# Mutations in a minibinder against a Rotaria poly [ADP-ribose] polymerase

The target was poly [ADP-ribose] polymerase from Rotaria, possibly a single domain of it.

Target sequence: MSGRCSQIIKIERIQNERWYIQYSAHKKDFRQRLGTDTEKCLYHGCPDDAANSIIDSCFDRNYAGQHGTLYGYGVYFSSNAAYSHDYTSTNTRGERCMFVVRVLIGKATPGNGKMKTRPVGYDSTTGENHIFVVYHDAQAYAEYLITYK

Starting minibinder: MSNLKELKDISAIIQRLENGEFKYSYKKGDKETEIKESEVSLFESYGEAKDYPERVKRVYRVFKKELNN

A model of the two together, with the target as the first chain:
């Protein structure tokens, strides 16, 4: 339990102009529609090969169900670093990958395993006080990648 | 670095040194080139440039503690 991280090797500020423009447009739309800013900074842990795909393609539909489906068939993020750490694996250098992600929560409702798509009238689903699930491309933007061991 | 547009899809690498200062670079192919903090803000053309140094520095301060608790 103790010692999940002995060292941060580096942090990368991820840049993807195409995805950030789309994310920014959705952020503006959410703020206008909801009258408030619902953005959260959340974690997403993953294996090394998934990290490379996320840098290139962000969180597309390939990630639906990757972290389970208990709270819906979407892409999962958490405010709990230890939870997200359980989805990481070590590469050949013993290093793990953790994204810090901007996520547009919007109007949220508790999730369940029957939710194959975004529930009508809501923008995200939730679980366990720390899990948030989104269903649309560019509803999340991977801002930083933490490489650690 | 010659042009802002050449950096728009290249990630900046941010490393905390033992003395508490930060080193900034980017990597293109196998080459890593050191840059100034002000040059990292060129990646901020996507918005929210004002907050980037504090966000990454906060991660360096708290991530290990959050994860190990």
């Amino acid at each position: 339990m103790s010692g999940r991280c002995s060292q941060i090797i580096k942090i990368e500020r991820i840049q993807n102009e195409r995805w950030y423009i789309q994310y920014s447009a959705h952020k503006k739309d959410f703020r206008q529609r909801l009258g408030t800013d619902t953005e959260k900074c959340l974690y997403h842990g993953c294996p090394d090969d998934a990290a490379n795909s996320i840098i290139d393609s962000c969180f597309d539909r390939n990630y639906a169900g990757q972290h389970g489906t208990l709270y819906g068939y979407g892409v999962y993020f958490s405010s709990n670093a230890a939870y997200s750490h359980d989805y990481t694996s070590t590469n050949t250098r013993g290093e793990r990958c953790m994204f810090v992600v901007r996520v547009l929560i919007g109007k949220a409702t508790p999730g369940n395993g029957k939710m194959k798509t975004r529930p009508v009238g809501y923008d995200s689903t939730t679980g366990e006080n720390h899990i948030f699930v989104v269903y649309h491309d560019a509803q999340a933007y991977a801002e930083y990648l933490i490489t650690y061991k | 670095m010659s042009n802002l547009k050449e950096l728009k899809d290249i990630s900046a690498i941010i490393q905390r040194l033992e003395n508490g200062e930060f080193k900034y670079s980017y990597k293109k192919g196998d080459k890593e080139t050191e840059i100034k903090e002000s040059e990292v803000s060129l990646f901020e053309s996507y918005g929210e440039a004002k907050d980037y140094p504090e966000r990454v520095k906060r991660v360096y301060r708290v991530f290990k503690k959050e994860l190990n608790n």

All structures and binding outcomes described here were computed, and none was measured in an assay.

## Tyr46Phe

Binder Tyr46, in a loop, packed against target Glu17 and Tyr20. The Phe mutant looked like a worse predicted binder than the starting sequence, which remained the working design. Phe46 kept both contacts, added target Gln15 and Asn16, and made a backbone hydrogen bond to target Arg13. These contacts did not explain the decline, although the lost hydroxyl may have suited such polar surroundings.

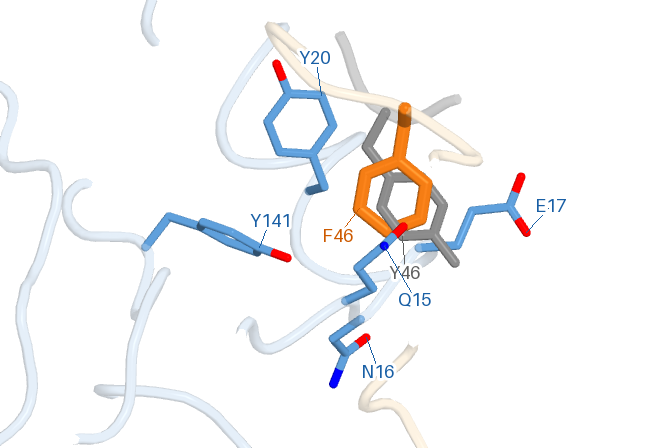
Tyr46Phe, with the old side chain in gray, the new one in orange and target Gln15, Asn16, Glu17, Tyr20 and Tyr141 in blue. In every panel, a dashed line is a polar contact in that particular model; only those that persist from model to model count as bonds in the text.

## Gly47Glu + Lys64Leu

Binder loop residue Gly47 grazed target Arg13 and Tyr20, while Lys64, in helix 3, packed on target Cys5 and Ser6 and hydrogen-bonded to the Ser6 backbone. The predicted effect was unfavorable, and the pair was dropped. Glu47 found no stable partner, and Leu64 touched target Cys5 and Ile8 without the hydrogen bond. The pose shifted, breaking the backbone pairing of binder Ile14 with target Ile11. Either lost glycine flexibility or the missing lysine amine could have been responsible.

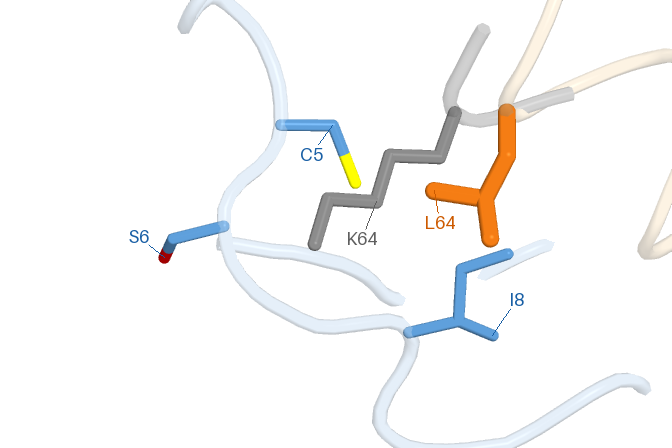
Lys64Leu beside target Cys5, Ser6 and Ile8.

## Glu48Asp

Binder Glu48, in the same loop, lay only lightly against target Tyr20 and Arg102. Shortening it to Asp did nothing appreciable to predicted binding, so Glu stayed. Asp48 was equally peripheral, suggesting that neither acid engaged the target's arginine usefully.

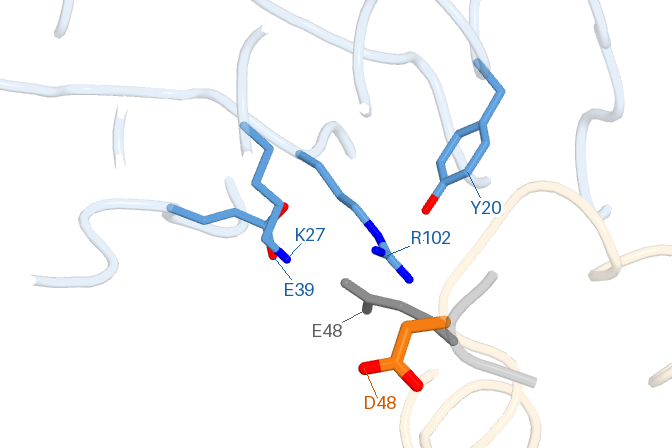
Glu48Asp with target Tyr20, Lys27, Glu39 and Arg102.

## Gln15Met + Leu67Ile

In binder strand 1, Gln15 packed on target Lys10. Leu67, near the end of helix 3, touched target Arg4, Cys5, Ala81, Ala82, His85 and Tyr148, with a backbone hydrogen bond to Arg4. Predicted affinity improved greatly, and this mutant became the working design.

Ile67 kept its predecessor's contacts except target Ala82 and Tyr148. The pose shifted, and binder Met15 and Ile13 now paired through their backbones with target Arg13 and Gln15, respectively, while binder Ile14 lost its pairing with target Ile11. A better fit between the strands may have underlain the gain, but neither mutation was tested alone.

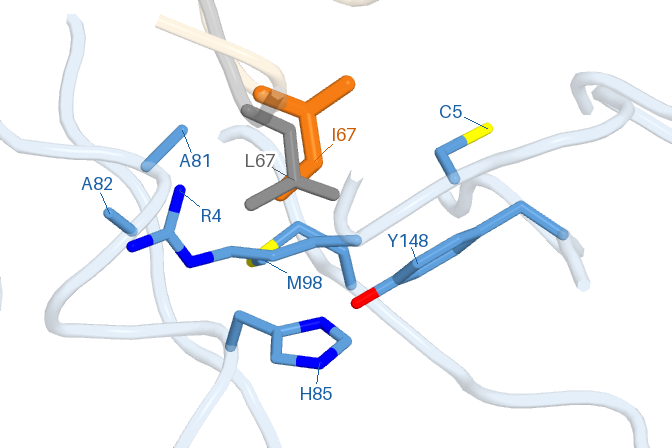
Leu67Ile among target Arg4, Cys5, Ala81, Ala82, His85, Met98 and Tyr148.

## Val56Met

Binder Val56, in helix 3, rested on target Ile11 and Tyr144. The mutation to Met left predicted affinity about where it was and was not retained. Met56 reached additionally to target Glu12 and Arg13. Valine probably already covered the useful hydrophobic surface, leaving only charged neighbors for a longer side chain.

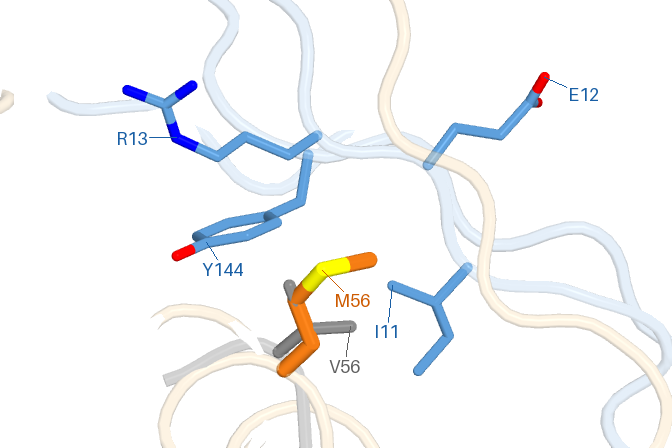
Val56Met against target Ile11, Glu12, Arg13 and Tyr144.

## Ile67Lys

Binder Ile67 packed on target Arg4, Cys5, Ala81 and His85, and its backbone bonded to Arg4. With Lys in its place, modelled binding held steady, and the working design kept Ile. Lys67 lay on target His85 and Tyr148, near the like charge of Arg4, and binder Asn68 lost its hydrogen bonds to the target backbone. That these changes cost so little suggested a forgiving helix end.

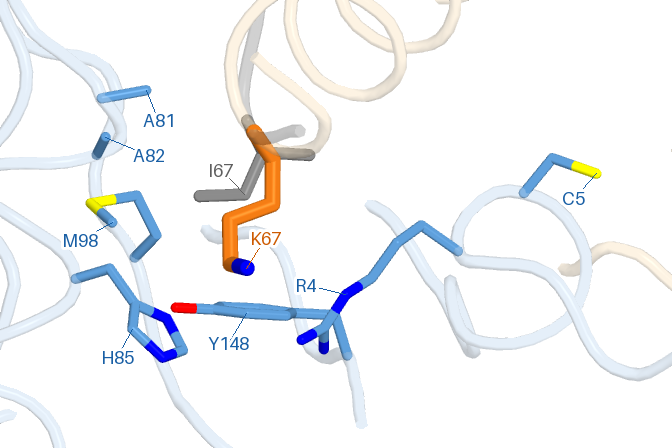
Ile67Lys with target Arg4, Cys5, Ala81, His85 and Tyr148.

## Ala49Glu + Val59Glu

Binder loop residue Ala49 had no persistent target contact, whereas Val59, in helix 3, packed on target Ile11, Tyr144 and Ile146. The mutant looked like neither a better nor a worse predicted binder and was set aside. Glu49 remained unengaged, and Glu59 touched only target Tyr144. An acid ordinarily suits a hydrophobic patch poorly, so valine may have contributed little, or new contacts, such as binder Leu17 on target Ile11, may have compensated.

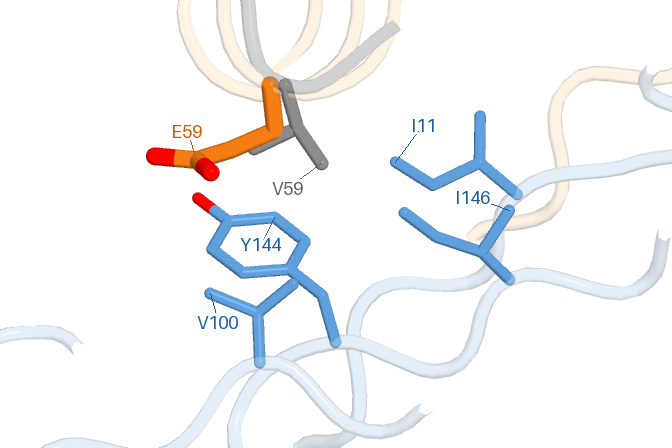
Val59Glu beside target Ile11, Val100, Tyr144 and Ile146.

## Ile14Lys + Val62Arg

Binder Ile14, in strand 1, packed on target Glu12 and Ile14, and binder Val62, in helix 3, just brushed target Tyr43. The prediction was unfavorable, and neither mutation was kept. Lys14 touched target Ile55 and formed a salt bridge with target Glu12, while binder Arg16 lost its own bridge to that residue. Arg62 only skimmed target Cys41 and Tyr43. One salt bridge thus replaced another, perhaps at the cost of a strand-favoring isoleucine, although the two mutations could not be separated.

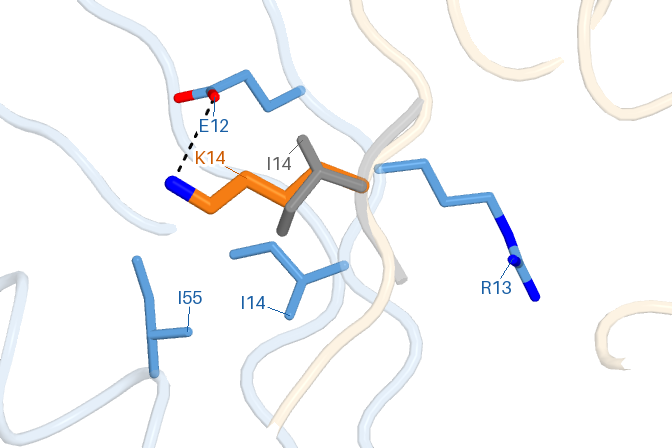
Ile14Lys with target Glu12, Arg13, Ile14 and Ile55.

## Arg16His + Glu48Pro

Binder Arg16, in strand 1, formed a salt bridge with target Glu12 but also lay against the like-charged target Lys10. Binder Glu48 had no lasting contact in the working design. Together the mutations enhanced predicted binding, and both were carried forward.

His16 packed on target Lys10, and Pro48 settled against target Tyr20, Arg102, Tyr141 and Glu143. The strand pairing also slid, so that binder Ser11 and Ile13 faced target Gln15 and Arg13, respectively. Relief of charge repulsion by a largely neutral histidine and stiffening of the loop by proline were both plausible causes.

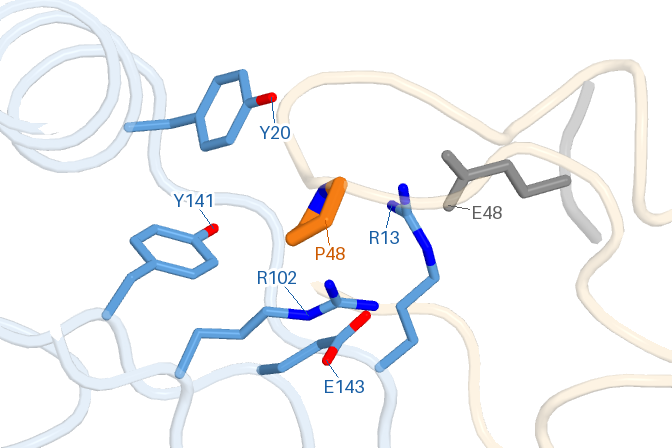
Glu48Pro, with the old binder laid onto the new pose, near target Arg13, Tyr20, Arg102, Tyr141 and Glu143.

## Tyr26Phe + Pro48Leu

Binder Tyr26, in strand 2, made no regular contact, and Pro48 sat against target Tyr20, Arg102, Tyr141 and Glu143. Predicted affinity was essentially unchanged, as was the working design. Phe26 grazed target Gln15, Leu48 retained only target Tyr20, and binder Tyr46 lost its hydrogen bonds to target Arg13 and Glu17. Proline's broader packing therefore appeared dispensable.

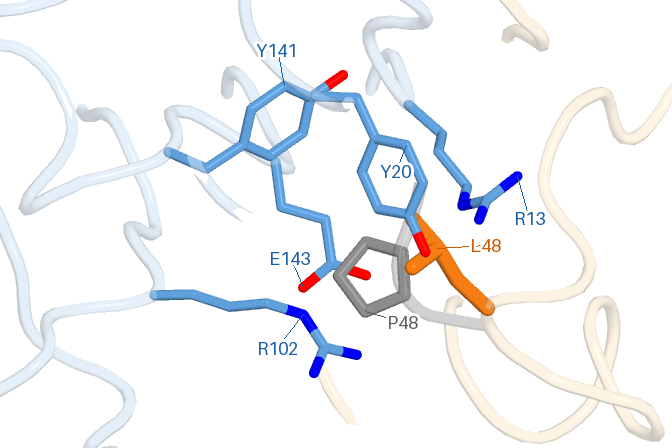
Pro48Leu with target Arg13, Tyr20, Arg102, Tyr141 and Glu143.

## His16Arg + Ala49Thr

Binder His16 packed on target Lys10, and the backbone of binder Ala49 now hydrogen-bonded to target Arg13. These mutations severely compromised predicted affinity and were discarded. No reliable bound structure emerged, so new contacts could not be read. Arginine may have restored the repulsion with target Lys10, but earlier designs had accommodated it. A branched threonine may instead, or additionally, have disturbed the newly engaged loop.

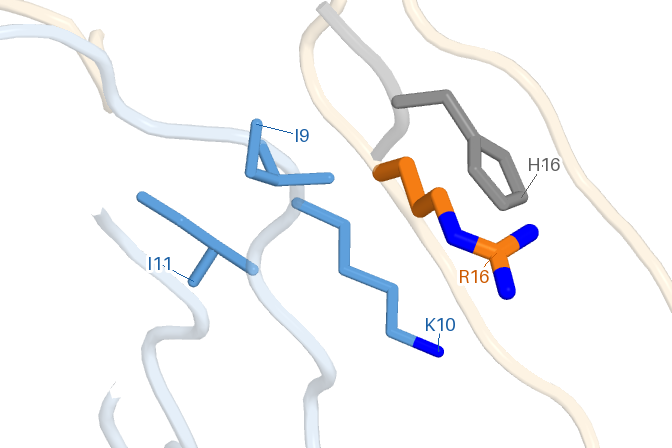
His16Arg, with the mutant laid onto the earlier design's pose, beside target Ile9, Lys10 and Ile11.

## Ala12Arg

Binder Ala12, in strand 1, made only glancing contact with target Arg13 and Gln15. Modelled binding held steady with Arg, and the mutation was not adopted. Arg12 packed on target Glu12 and Ile55 and formed a salt bridge with Glu12, while binder Tyr46 lost its backbone bond to target Arg13. The bridge may have gained too little over hydration of the separate charges to matter.

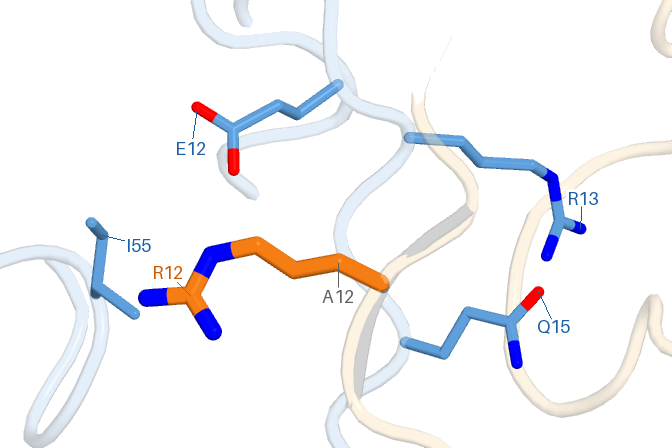
Ala12Arg with target Glu12, Arg13, Gln15 and Ile55.

## Ser45Gly + Tyr52Leu

Binder loop residue Ser45 hydrogen-bonded to target Arg13 and Gln15 through its backbone and to Gln15 through its side chain. Binder Tyr52, in helix 3, packed on target Arg13. The mutant looked comparable to the working design in predicted binding and did not replace it. Gly45 kept only the backbone bond to target Gln15, while Leu52 packed on target Arg13 and Tyr144. Either the hydroxyls and ring mattered little, or gains and losses cancelled.

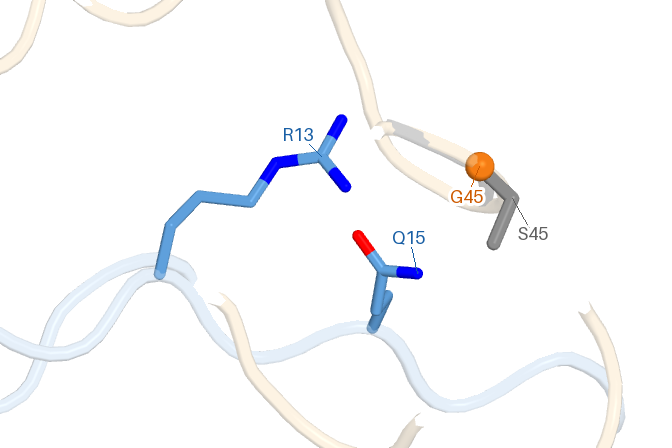
Ser45Gly beside target Arg13 and Gln15.

## Ile14Tyr + Tyr46Ile

Binder Ile14 lay on target Lys10 and Glu12. Binder Tyr46 packed on target Glu17 and Tyr20 and hydrogen-bonded to Glu17 and, through its backbone, to Arg13. The predicted effect was strongly unfavorable, and the pair was abandoned. The complex could not be modelled with confidence. A bulky tyrosine might have crowded the paired strands, or isoleucine might have failed to replace the loop's ring and hydroxyl. Both positions had featured in earlier declines, so neither could be singled out.

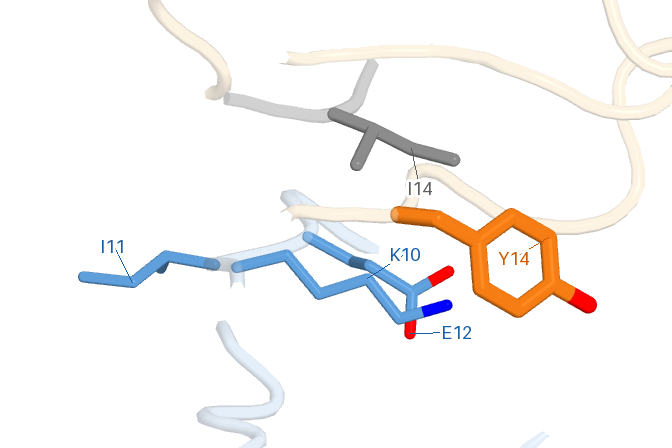
Ile14Tyr, with the mutant laid onto the earlier design's pose, near target Lys10, Ile11 and Glu12.

## Leu17Asn + Pro48Ala

Binder Leu17, in strand 1, packed on target Ile8 and paired with the backbone of target Ile9. Binder Pro48 touched target Tyr20, Arg102, Tyr141 and Glu143. Predicted binding hardly moved, and both original residues stayed. Asn17 preserved the pairing and hydrogen-bonded to the backbone of target Ile8, while Ala48 only brushed target Arg13, Arg102 and Glu143. The backbone seemed to matter more than the side chain at position 17, and proline again appeared replaceable.

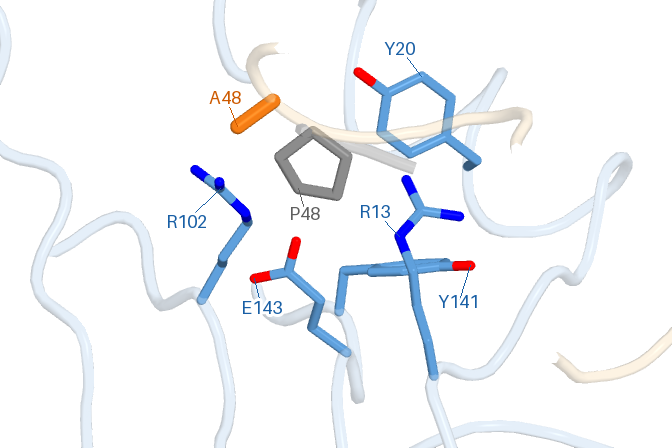
Pro48Ala with target Arg13, Tyr20, Arg102, Tyr141 and Glu143.

## Val59Leu

In the working design, binder Val59 touched target Ile11 and Tyr144. Leu improved predicted affinity and was retained. It kept both contacts and extended to target Val100 and Ile146, although binder Val56 and Tyr60 each gave up some packing. Leucine, which also favors helices, probably filled a hydrophobic patch that valine covered incompletely, consistent with the earlier tolerance of valine's replacement by Glu.

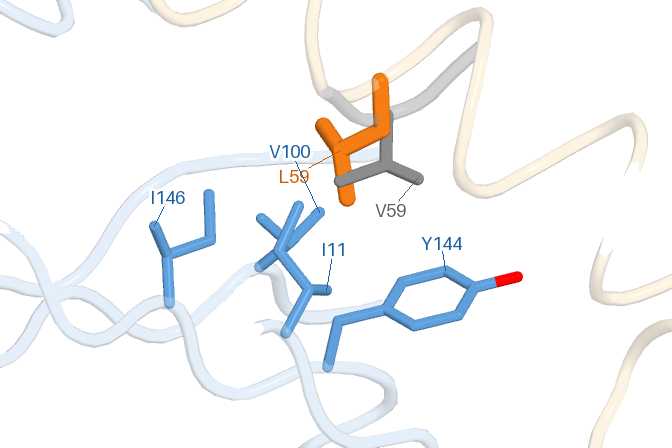
Val59Leu against target Ile11, Val100, Tyr144 and Ile146.

## The final design and the target's preferences

The best design carried Gln15Met + Arg16His + Glu48Pro + Val59Leu + Leu67Ile. It was predicted to bind far better than the starting design, with a confidently modelled interface.

Final sequence: MSNLKELKDISAIIMHLENGEFKYSYKKGDKETEIKESEVSLFESYGPAKDYPERVKRLYRVFKKEINN

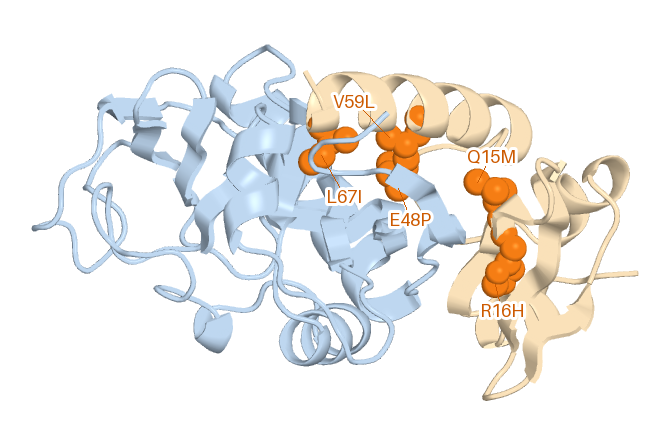
The final complex, with the target in pale blue, the binder in pale orange and the side chains that differ from the start as orange spheres.

The predictions favored a binder strand laid along the target's strand, with the backbones of binder Ser11, Ile13, Met15 and Leu17 bonded to target Gln15, Arg13, Ile11 and Ile9, respectively. Ile14, Met15 and a largely uncharged His16 facing target Lys10 were the preferred binder residues there, although each was varied only alongside another mutation.

Along binder helix 3, the predictions favored hydrophobic side chains, most clearly Leu59 against target Ile11, Val100, Tyr144 and Ile146. Binder Phe63, never varied, covered target Ile8, Tyr43, Met98, Ile146 and Tyr148. Valine sufficed at binder position 56, and position 67 accepted Ile or Lys. In the binder loop, Tyr46 was preferred against target Glu17 and Tyr20, whereas position 48 tolerated Pro, Leu or Ala.

The predictions argued against replacing binder Tyr46, and against the pairs that placed Lys or Tyr at position 14, Arg16 with Thr49, or Glu47 with Leu64. Mutants that added salt bridges to target Glu12 brought no predicted benefit.